Mutational analysis of a nanobody against a DUF1843 domain-containing protein

Target, a DUF1843 domain-containing protein: MKNFANAEFSPEVIDLMTIALEAAVATLPEPVHSSHVNALAESILRTAGAGERDILNLQRIALMELQLATRN

Starting binder, a 124-residue nanobody (VHH): DVQLVESGGGLVQPGGSLRLSCAYSGSIFDPRVMDWYRQAPGKERELVAGIIIYGTSGADSTNYADSVKGRFTISRDSAKNTVYLQMNSLKPEDTAVYYCNALFIDSNLMSSYWGQGTQVTVSS

Predicted starting complex, target first:
């Protein structure tokens, strides 16, 4: 199991990541499942860690990855 | 640095109860999400229960795996920086290492942490 810490990100980047996460969570059907929120956050942490800074890209990649993980 | 410490595991007979605790430290904020997972020998880790903490924005939201609904209850005590898993009517199938996982989100933090786990053994 792997911890994700955001010590490498500026406050401005963390704000973009938070906006992307909240936008992604807002598209989920209610009631929202806690593990889906966590999975979206982990995707955003990883994708931003790889250099992505566009809020819409962060959001879309996270939702795509969640969708693939839950299809089985 | 955030730390999560699980406690409350042990050996219990079928039909018994245990309460697991996940204490978090190193953050002045509550986690946004706290999940309990379990992993039995030779099996994949599975979600057991989760809580989304909205603070003053709304009531907490909880969810449970079908296999534990009605028997397990997740709750929190923010004054103690702790999330609990109350496990009732325990079955041998509940035997596993239980892990807590927390997602923290605020203006200067987005991070996910895992505890080291606590063993629960349900056996005669």
């Amino acid at each position: 199991m792997k911890n994700f810490a955001n010590a490498e990100f500026s406050p401005e980047v963390i704000d973009l990541m938070t906006i992307a996460l909240e936008a992604a969570v807002a598209t989920l059907p209610e009631p929202v499942h806690s593990s889906h929120v966590n999975a979206l956050a982990e995707s955003i942490l990883r994708t931003a860690g790889a250099g992505e800074r566009d809020i819409l890209n962060l959001q879309r990649i996270a939702l795509m990855e969640l969708q693939l993980a839950t299809r089985n | 640095d955030v730390q999560l410490v699980e406690s409350g595991g042990g050996l219990v007979q079928p039909g018994g109860s245990l309460r697991l605790s996940c204490a978090y430290s190193g953050s002045i904020f509550d986690p946004r999400v706290m999940d309990w997972y379990r992993q039995a020998p030779g099996k994949e880790r599975e979600l057991v229960a989760g809580i989304i903490i909205y603070g003053t924005s709304g009531a907490d939201s909880t969810n449970y795996a079908d296999s534990v609904k009605g028997r397990f209850t997740i709750s929190r005590d923010s004054a103690k920086n702790t999330v609990y898993l109350q496990m009732n009517s325990l079955k041998p199938e509940d035997t596993a290492v239980y892990y807590c996982n927390a997602l923290f989100i605020d203006s200067n933090l987005m991070s996910s942490y895992w505890g080291q786990g606590t063993q629960v053994t349900v056996s005669s």

The site is largely helical. The binder's CDR1, CDR2 and nearby framework meet target V32 to V37, while CDR3 lies against target M17, T18, L21, N38, A41, E42 and L45 and reaches the target's N-terminus. Numbering is sequential along each chain and follows no antibody scheme. All structures and outcomes here are computed predictions, not measurements. Every mutation is made in the binder, and each design is built from and compared with the reference, the best design so far.

Design 1. Y113D replaces a CDR3 tyrosine that rests against target N3. With this mutation, affinity for the target will probably decrease. The aspartate only grazes N3, and the binder's framework loses the contacts of R45 and Y99 with target M1 and the backbone hydrogen bond from W114 to target N3. The ring may help hold the target's N-terminus in place.

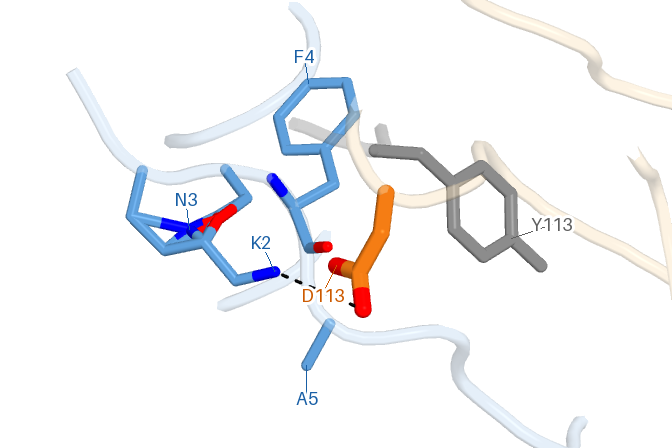
Y113D beside target K2, N3, F4 and A5, with the old side chain gray, the new one orange and target residues blue, as in all close-ups. The close-ups each come from a single predicted structure, whose polar contacts are dashed; the text follows the consensus of the predictions, so the two can differ.

Design 2. I52G removes a CDR2 side chain that lies against target V32 and S34. Relative to the reference, it greatly weakens the predicted association, and no reliable binding arrangement emerges. Glycine offers no nonpolar surface to the target valine and makes the backbone more flexible, either of which could account for the loss.

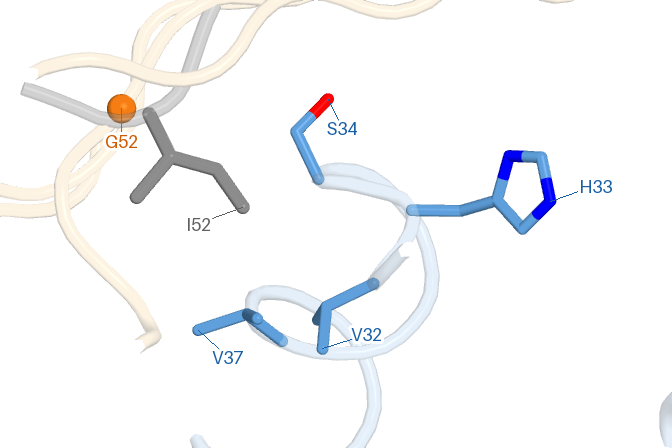
I52G with target V32, H33, S34 and V37.

Design 3. I51S alters a CDR2 residue that only brushes target S34. Predicted affinity decreases, and the complex cannot be modelled with confidence. So marginal a contact does not explain the result. The isoleucine may instead support the binder's own fold beneath CDR2.

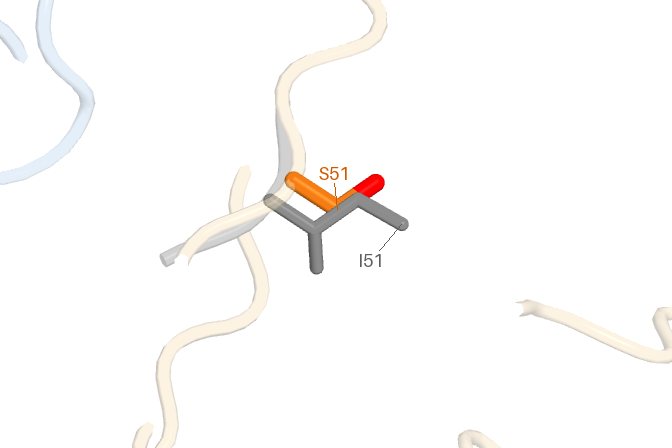
I51S, with no target residue near enough to be drawn.

Design 4. S107D/S112D places two acidic residues in CDR3. S107 lightly touches target P11 and I14, while S112 forms a backbone-to-backbone hydrogen bond with target F4 and another hydrogen bond with E42. The predicted outcome for binding is a steep decline, with no dependable pose. Repulsion between binder D112 and target E42 is plausible, although the two mutations cannot be separated.

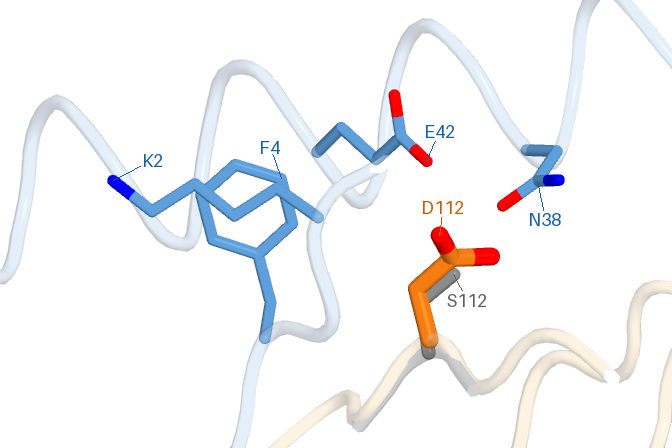
S112D overlaid on the reference pose, with target K2, F4, N38 and E42.

Design 5. D35N/S112A changes a CDR1 aspartate that hydrogen-bonds to target S34, along with the CDR3 serine bonded to target F4 and E42. The model suggests that affinity ends up far lower than before, and the binder's placement becomes uncertain. Asparagine removes the charge from one hydrogen bond, and alanine lacks the serine's hydroxyl. Either change, or both, could be responsible.

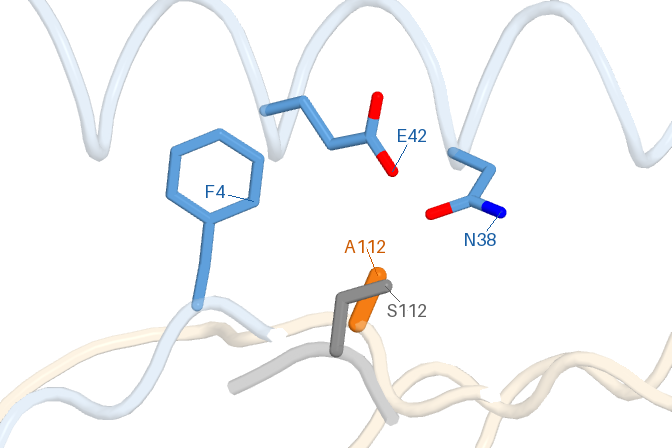
S112A overlaid on the reference pose, with target F4, N38 and E42.

Design 6. D35K/I51T mutates the same aspartate, the hydrogen-bonding partner of target S34, and the CDR2 isoleucine that grazes that serine. Together they sharply lower predicted affinity, leaving no credible complex. Lysine is longer, oppositely charged and unable to accept a hydrogen bond through its side chain. However, a polar residue at binder position 51 is unfavorable alone in design 3, so threonine may contribute too.

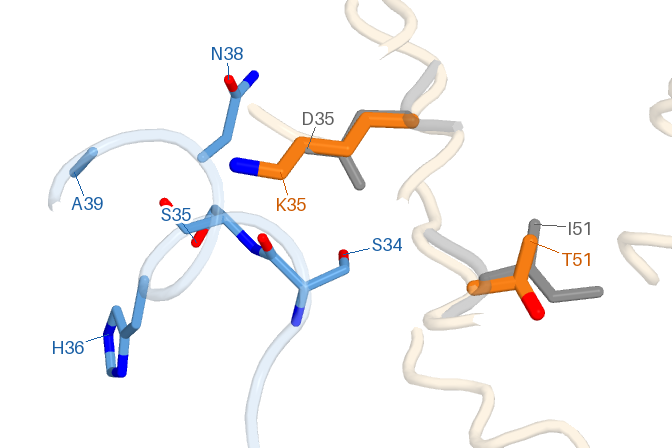
D35K/I51T overlaid on the reference pose, with target S34, S35, H36, N38 and A39.

Design 7. N108V/L109Y alters two CDR3 residues at the edge of the site. Both skim target I14, and N108 also skims P11. With this pair, affinity will probably fall. Valine and tyrosine still make only glancing contact with I14, so the added bulk finds no new packing. The contacts do not otherwise explain the decline.

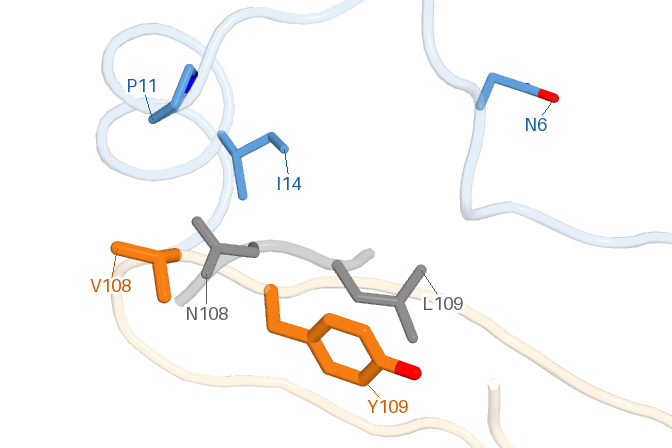
N108V/L109Y with target N6, P11 and I14.

Design 8. M110Q/Y113N replaces the CDR3 methionine that lies among target M17, T18, L21 and L45, and the tyrosine against target N3. The predicted association is much weaker than that of the reference, and no trustworthy pose is found. A polar amide probably suits the methionine's mostly hydrophobic surroundings poorly. Losing the tyrosine, already costly in design 1, may add to the effect.

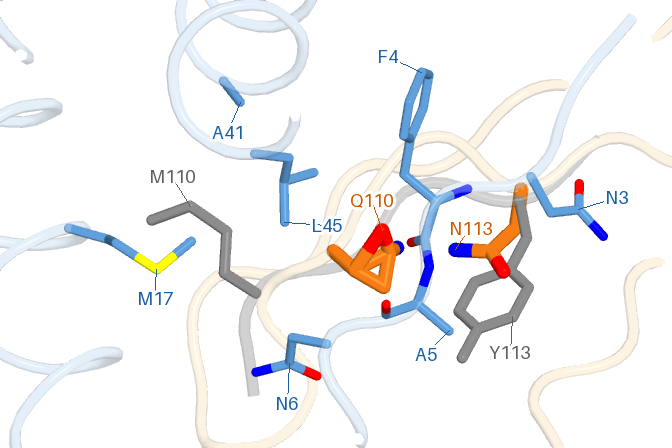
M110Q/Y113N overlaid on the reference pose, with target N3, F4, A5, N6, M17, A41 and L45.

Design 9. V33A shortens a CDR1 side chain in contact with target S34 and V37. Computed affinity decreases. Alanine still reaches both residues, and binder S111 gains a hydrogen bond to the backbone of target N6. The smaller side chain presumably covers less of the target valine, a loss that the new bond does not offset.

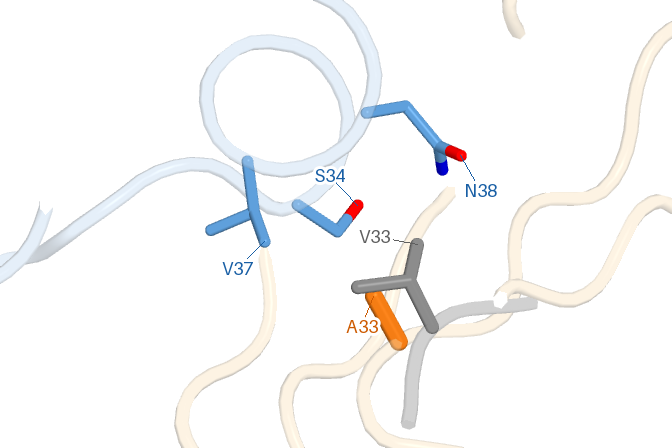
V33A with target S34, V37 and N38.

Design 10. I52K/L103R substitutes basic residues for the CDR2 isoleucine on target V32 and S34 and the CDR3 leucine on target A41. The result is a large decline in predicted binding, without a well-defined complex. Both mutations bring a charge to a largely nonpolar contact, where shedding water is likely to be costly. Their separate effects are unknown.

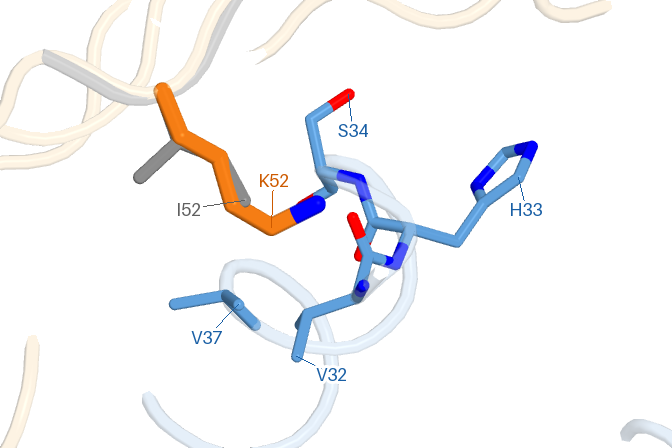
I52K overlaid on the reference pose, with target V32, H33, S34 and V37.

Design 11. I52P changes only the isoleucine against target V32 and S34. The model puts affinity far below that of the reference and settles on no convincing arrangement. Proline is nonpolar, but it has little reach, lacks a backbone NH and restricts the chain. It probably cannot reproduce the isoleucine's packing and may distort CDR2.

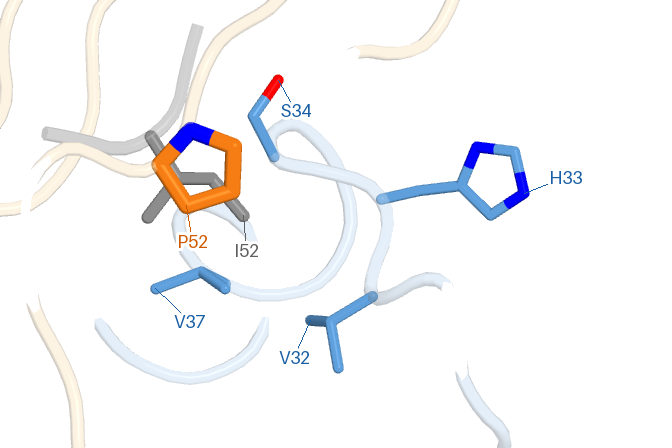
I52P with target V32, H33, S34 and V37.

Design 12. G50H/I105G enlarges a CDR2 glycine that just touches target S34 and removes a CDR3 side chain resting on target L21. The pair lowers predicted affinity substantially, and the pose becomes unreliable. Histidine may crowd the region around target S34, while glycine gives up a hydrophobic contact and may loosen CDR3. Neither mutation is tested alone.

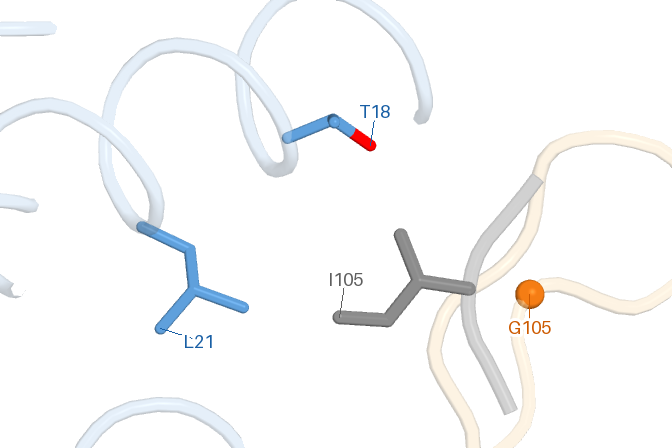
I105G overlaid on the reference pose, with target T18 and L21.

Design 13. M110T is a single mutation of the methionine that contacts target M17, T18, L21 and L45. Affinity is expected to drop steeply, and no binding mode is predicted with confidence. Threonine is shorter, branched and more polar. Together with design 8, this suggests that this target patch needs a long nonpolar side chain.

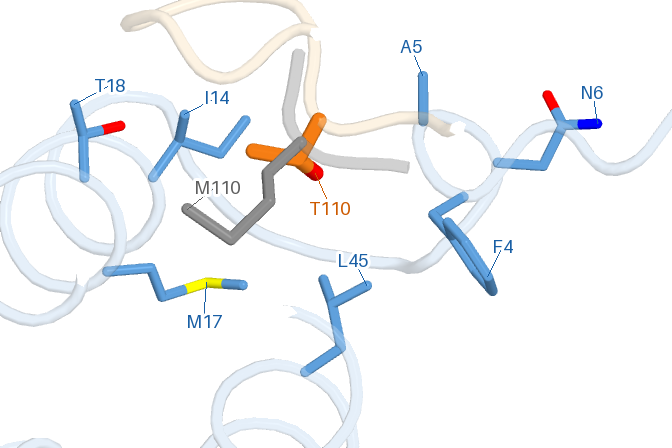
M110T with target F4, A5, N6, I14, M17, T18 and L45.

Design 14. S107L replaces the CDR3 serine that brushes target P11 and I14. It leaves the predicted association essentially unaltered, and the starting binder remains the reference. Leucine makes no consistent target contact, though binder S111 gains a hydrogen bond to the backbone of target N6. A hydrophobic side chain apparently adds little where it has nothing to lie against.

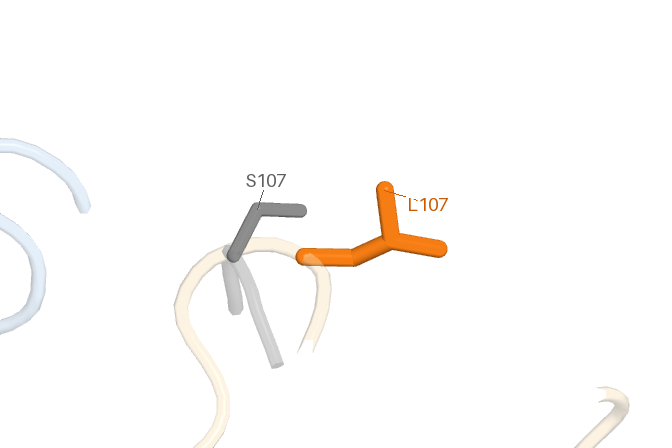
S107L, with no target residue within drawing range.

Design 15. G55R/L109R introduces arginines in place of a CDR2 glycine with no lasting target contact and a CDR3 leucine that skims target I14. Predicted affinity increases greatly, and this design becomes the reference. R55 still has no stable partner, and R109 only grazes I14. Elsewhere in the binder, I52 gains contact with target H33 and V37, while R45 leaves target M1. The arginines' own contacts do not explain the gain. Their charge may complement a target with more acidic than basic residues, but neither can be credited individually.

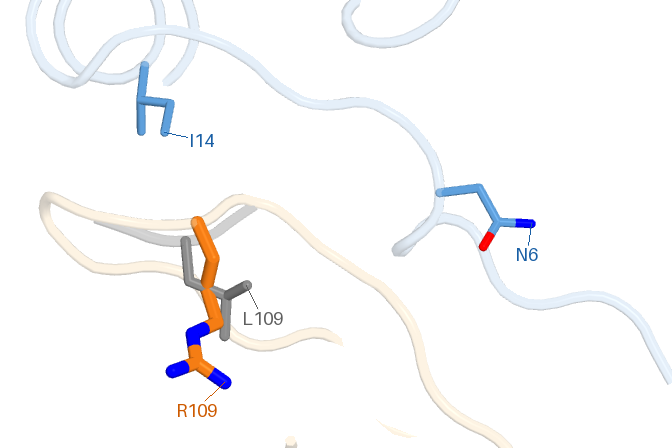
L109R with target N6 and I14.

Design 16. R32F/G58R replaces a CDR1 arginine that forms a salt bridge with target E22 and a CDR2 glycine with no regular target contact. The predicted outcome is an improvement, and both mutations join the reference. F32 lies against target L21, E22 and V37, and R58 forms a salt bridge with target E30. In CDR3, L103 gains contact with target F4, N108 pairs its backbone with that of target F9, and R109 forms a salt bridge with target E8. Binder V33 loses target S34, I52 loses target H33, and S61 loses a hydrogen bond to the backbone of target V32. The aromatic packing and new charge pairs probably outweigh these losses and that of the old salt bridge, although each mutation's share is unknown.

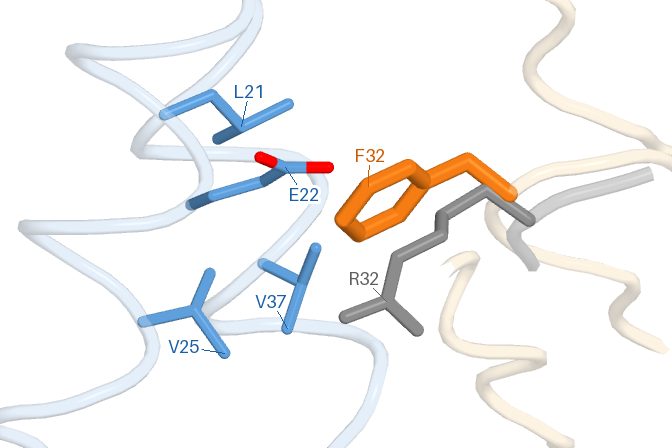
R32F with target L21, E22, V25 and V37.

Design 17. S112F enlarges the CDR3 serine, which in the current reference rests against target F4. The model suggests that affinity is higher than before, and the mutation is carried forward. Phenylalanine contacts target N38, A41, E42 and L45, while binder L103, M110 and W114 lose contact with target F4, A41 and M1, respectively. The ring probably helps by covering a stretch of helix that is too broad for serine, alanine or aspartate. In this background, the serine hydroxyl appears dispensable.

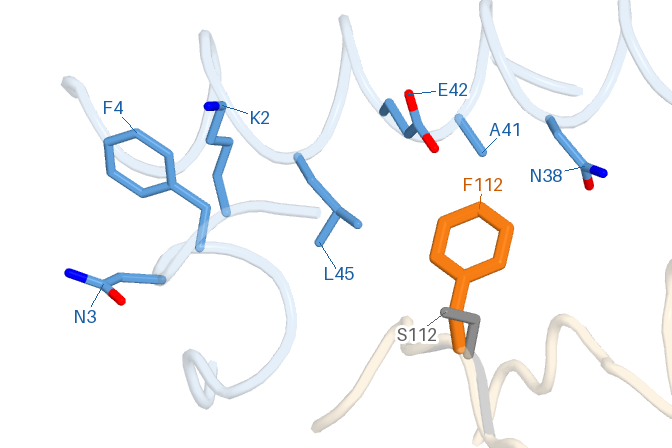
S112F with target K2, N3, F4, N38, A41, E42 and L45.

Design 18. I52V/I105V trims two isoleucines. I52 now contacts target V32, S34 and V37, while I105 only brushes target I14, T18 and L21. The pair keeps predicted affinity about the same and is not retained. V52 holds S34 and V37 but loses V32, and V105 settles against T18. Binder S61 picks up target V32, and M110 picks up target L21. Valine preserves a branched, nonpolar shape, and these neighbors seem to compensate for its shorter reach.

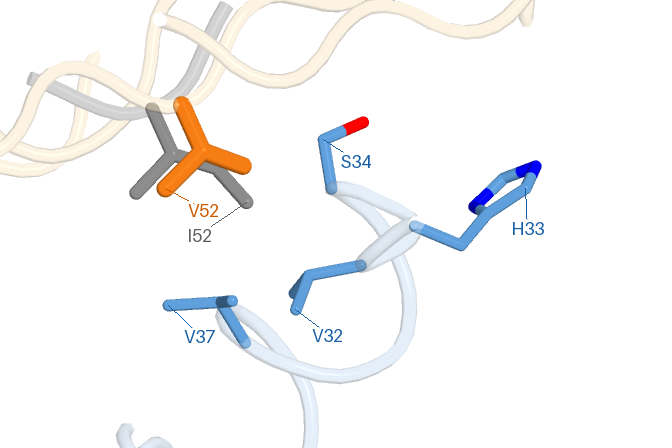
I52V with target V32, H33, S34 and V37.

Design 19. D106T removes a negative charge from a CDR3 position that glances off target I14. Affinity will probably stay about where it is, so the reference is unchanged. Threonine touches I14 just as lightly, which suggests that this side chain contributes little to the interface.

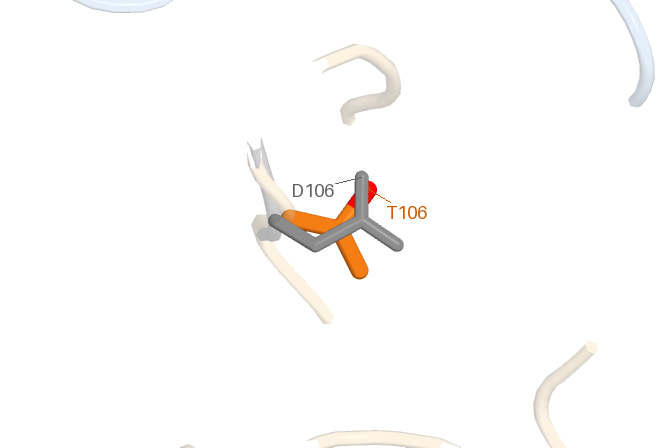
D106T, with no target residue close enough to be shown.

The best design overall is design 17, which carries R32F/G55R/G58R/L109R/S112F. It is predicted to bind far better than the starting binder, and its interface is modelled with confidence.

Final sequence: DVQLVESGGGLVQPGGSLRLSCAYSGSIFDPFVMDWYRQAPGKERELVAGIIIYRTSRADSTNYADSVKGRFTISRDSAKNTVYLQMNSLKPEDTAVYYCNALFIDSNRMSFYWGQGTQVTVSS

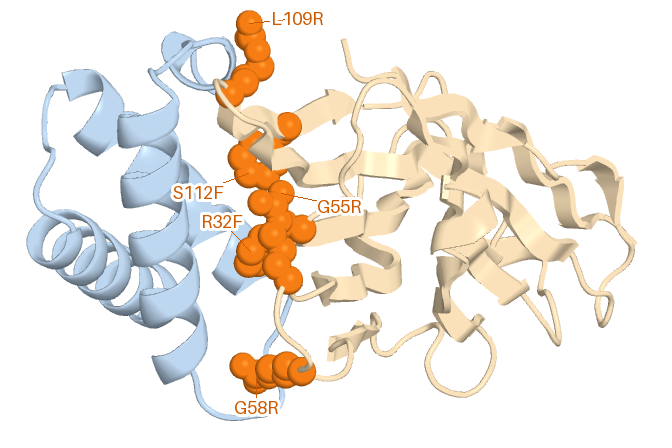
The whole final complex, with the target pale blue, the binder pale orange and the side chains that differ from the start as orange spheres.

For this target, the predictions favor nonpolar coverage of the helices. At binder position 110, they favor a long hydrophobic side chain against target M17 and L45, and at 112 an aromatic ring across target N38, A41, E42 and L45. A branched hydrophobic residue suits position 52, beside target V32, S34 and V37, and valine is preferred to alanine at 33. Binder F32, on target L21, E22 and V37, and L103, on target A41, extend this surface, although neither is tested alone.

Polar contacts complete the modelled interface. Binder D35 hydrogen-bonds to target S34 and N38, and framework N63 to target H33 and S34. Binder N108 and S111 bond to the target backbone at F9 and A5. The predictions also favor designs with arginines at the rim, where binder R58 and R109 pair with target E30 and E8, though these and R55 are only introduced alongside other mutations.

The predictions argue against glycine or proline at binder position 52, a short polar residue at 110, and polar replacements for I51 or Y113. On the weaker evidence of paired mutations, they also discourage replacing D35, placing an acid near target E42, and putting charges into the nonpolar contacts at 52 and 103.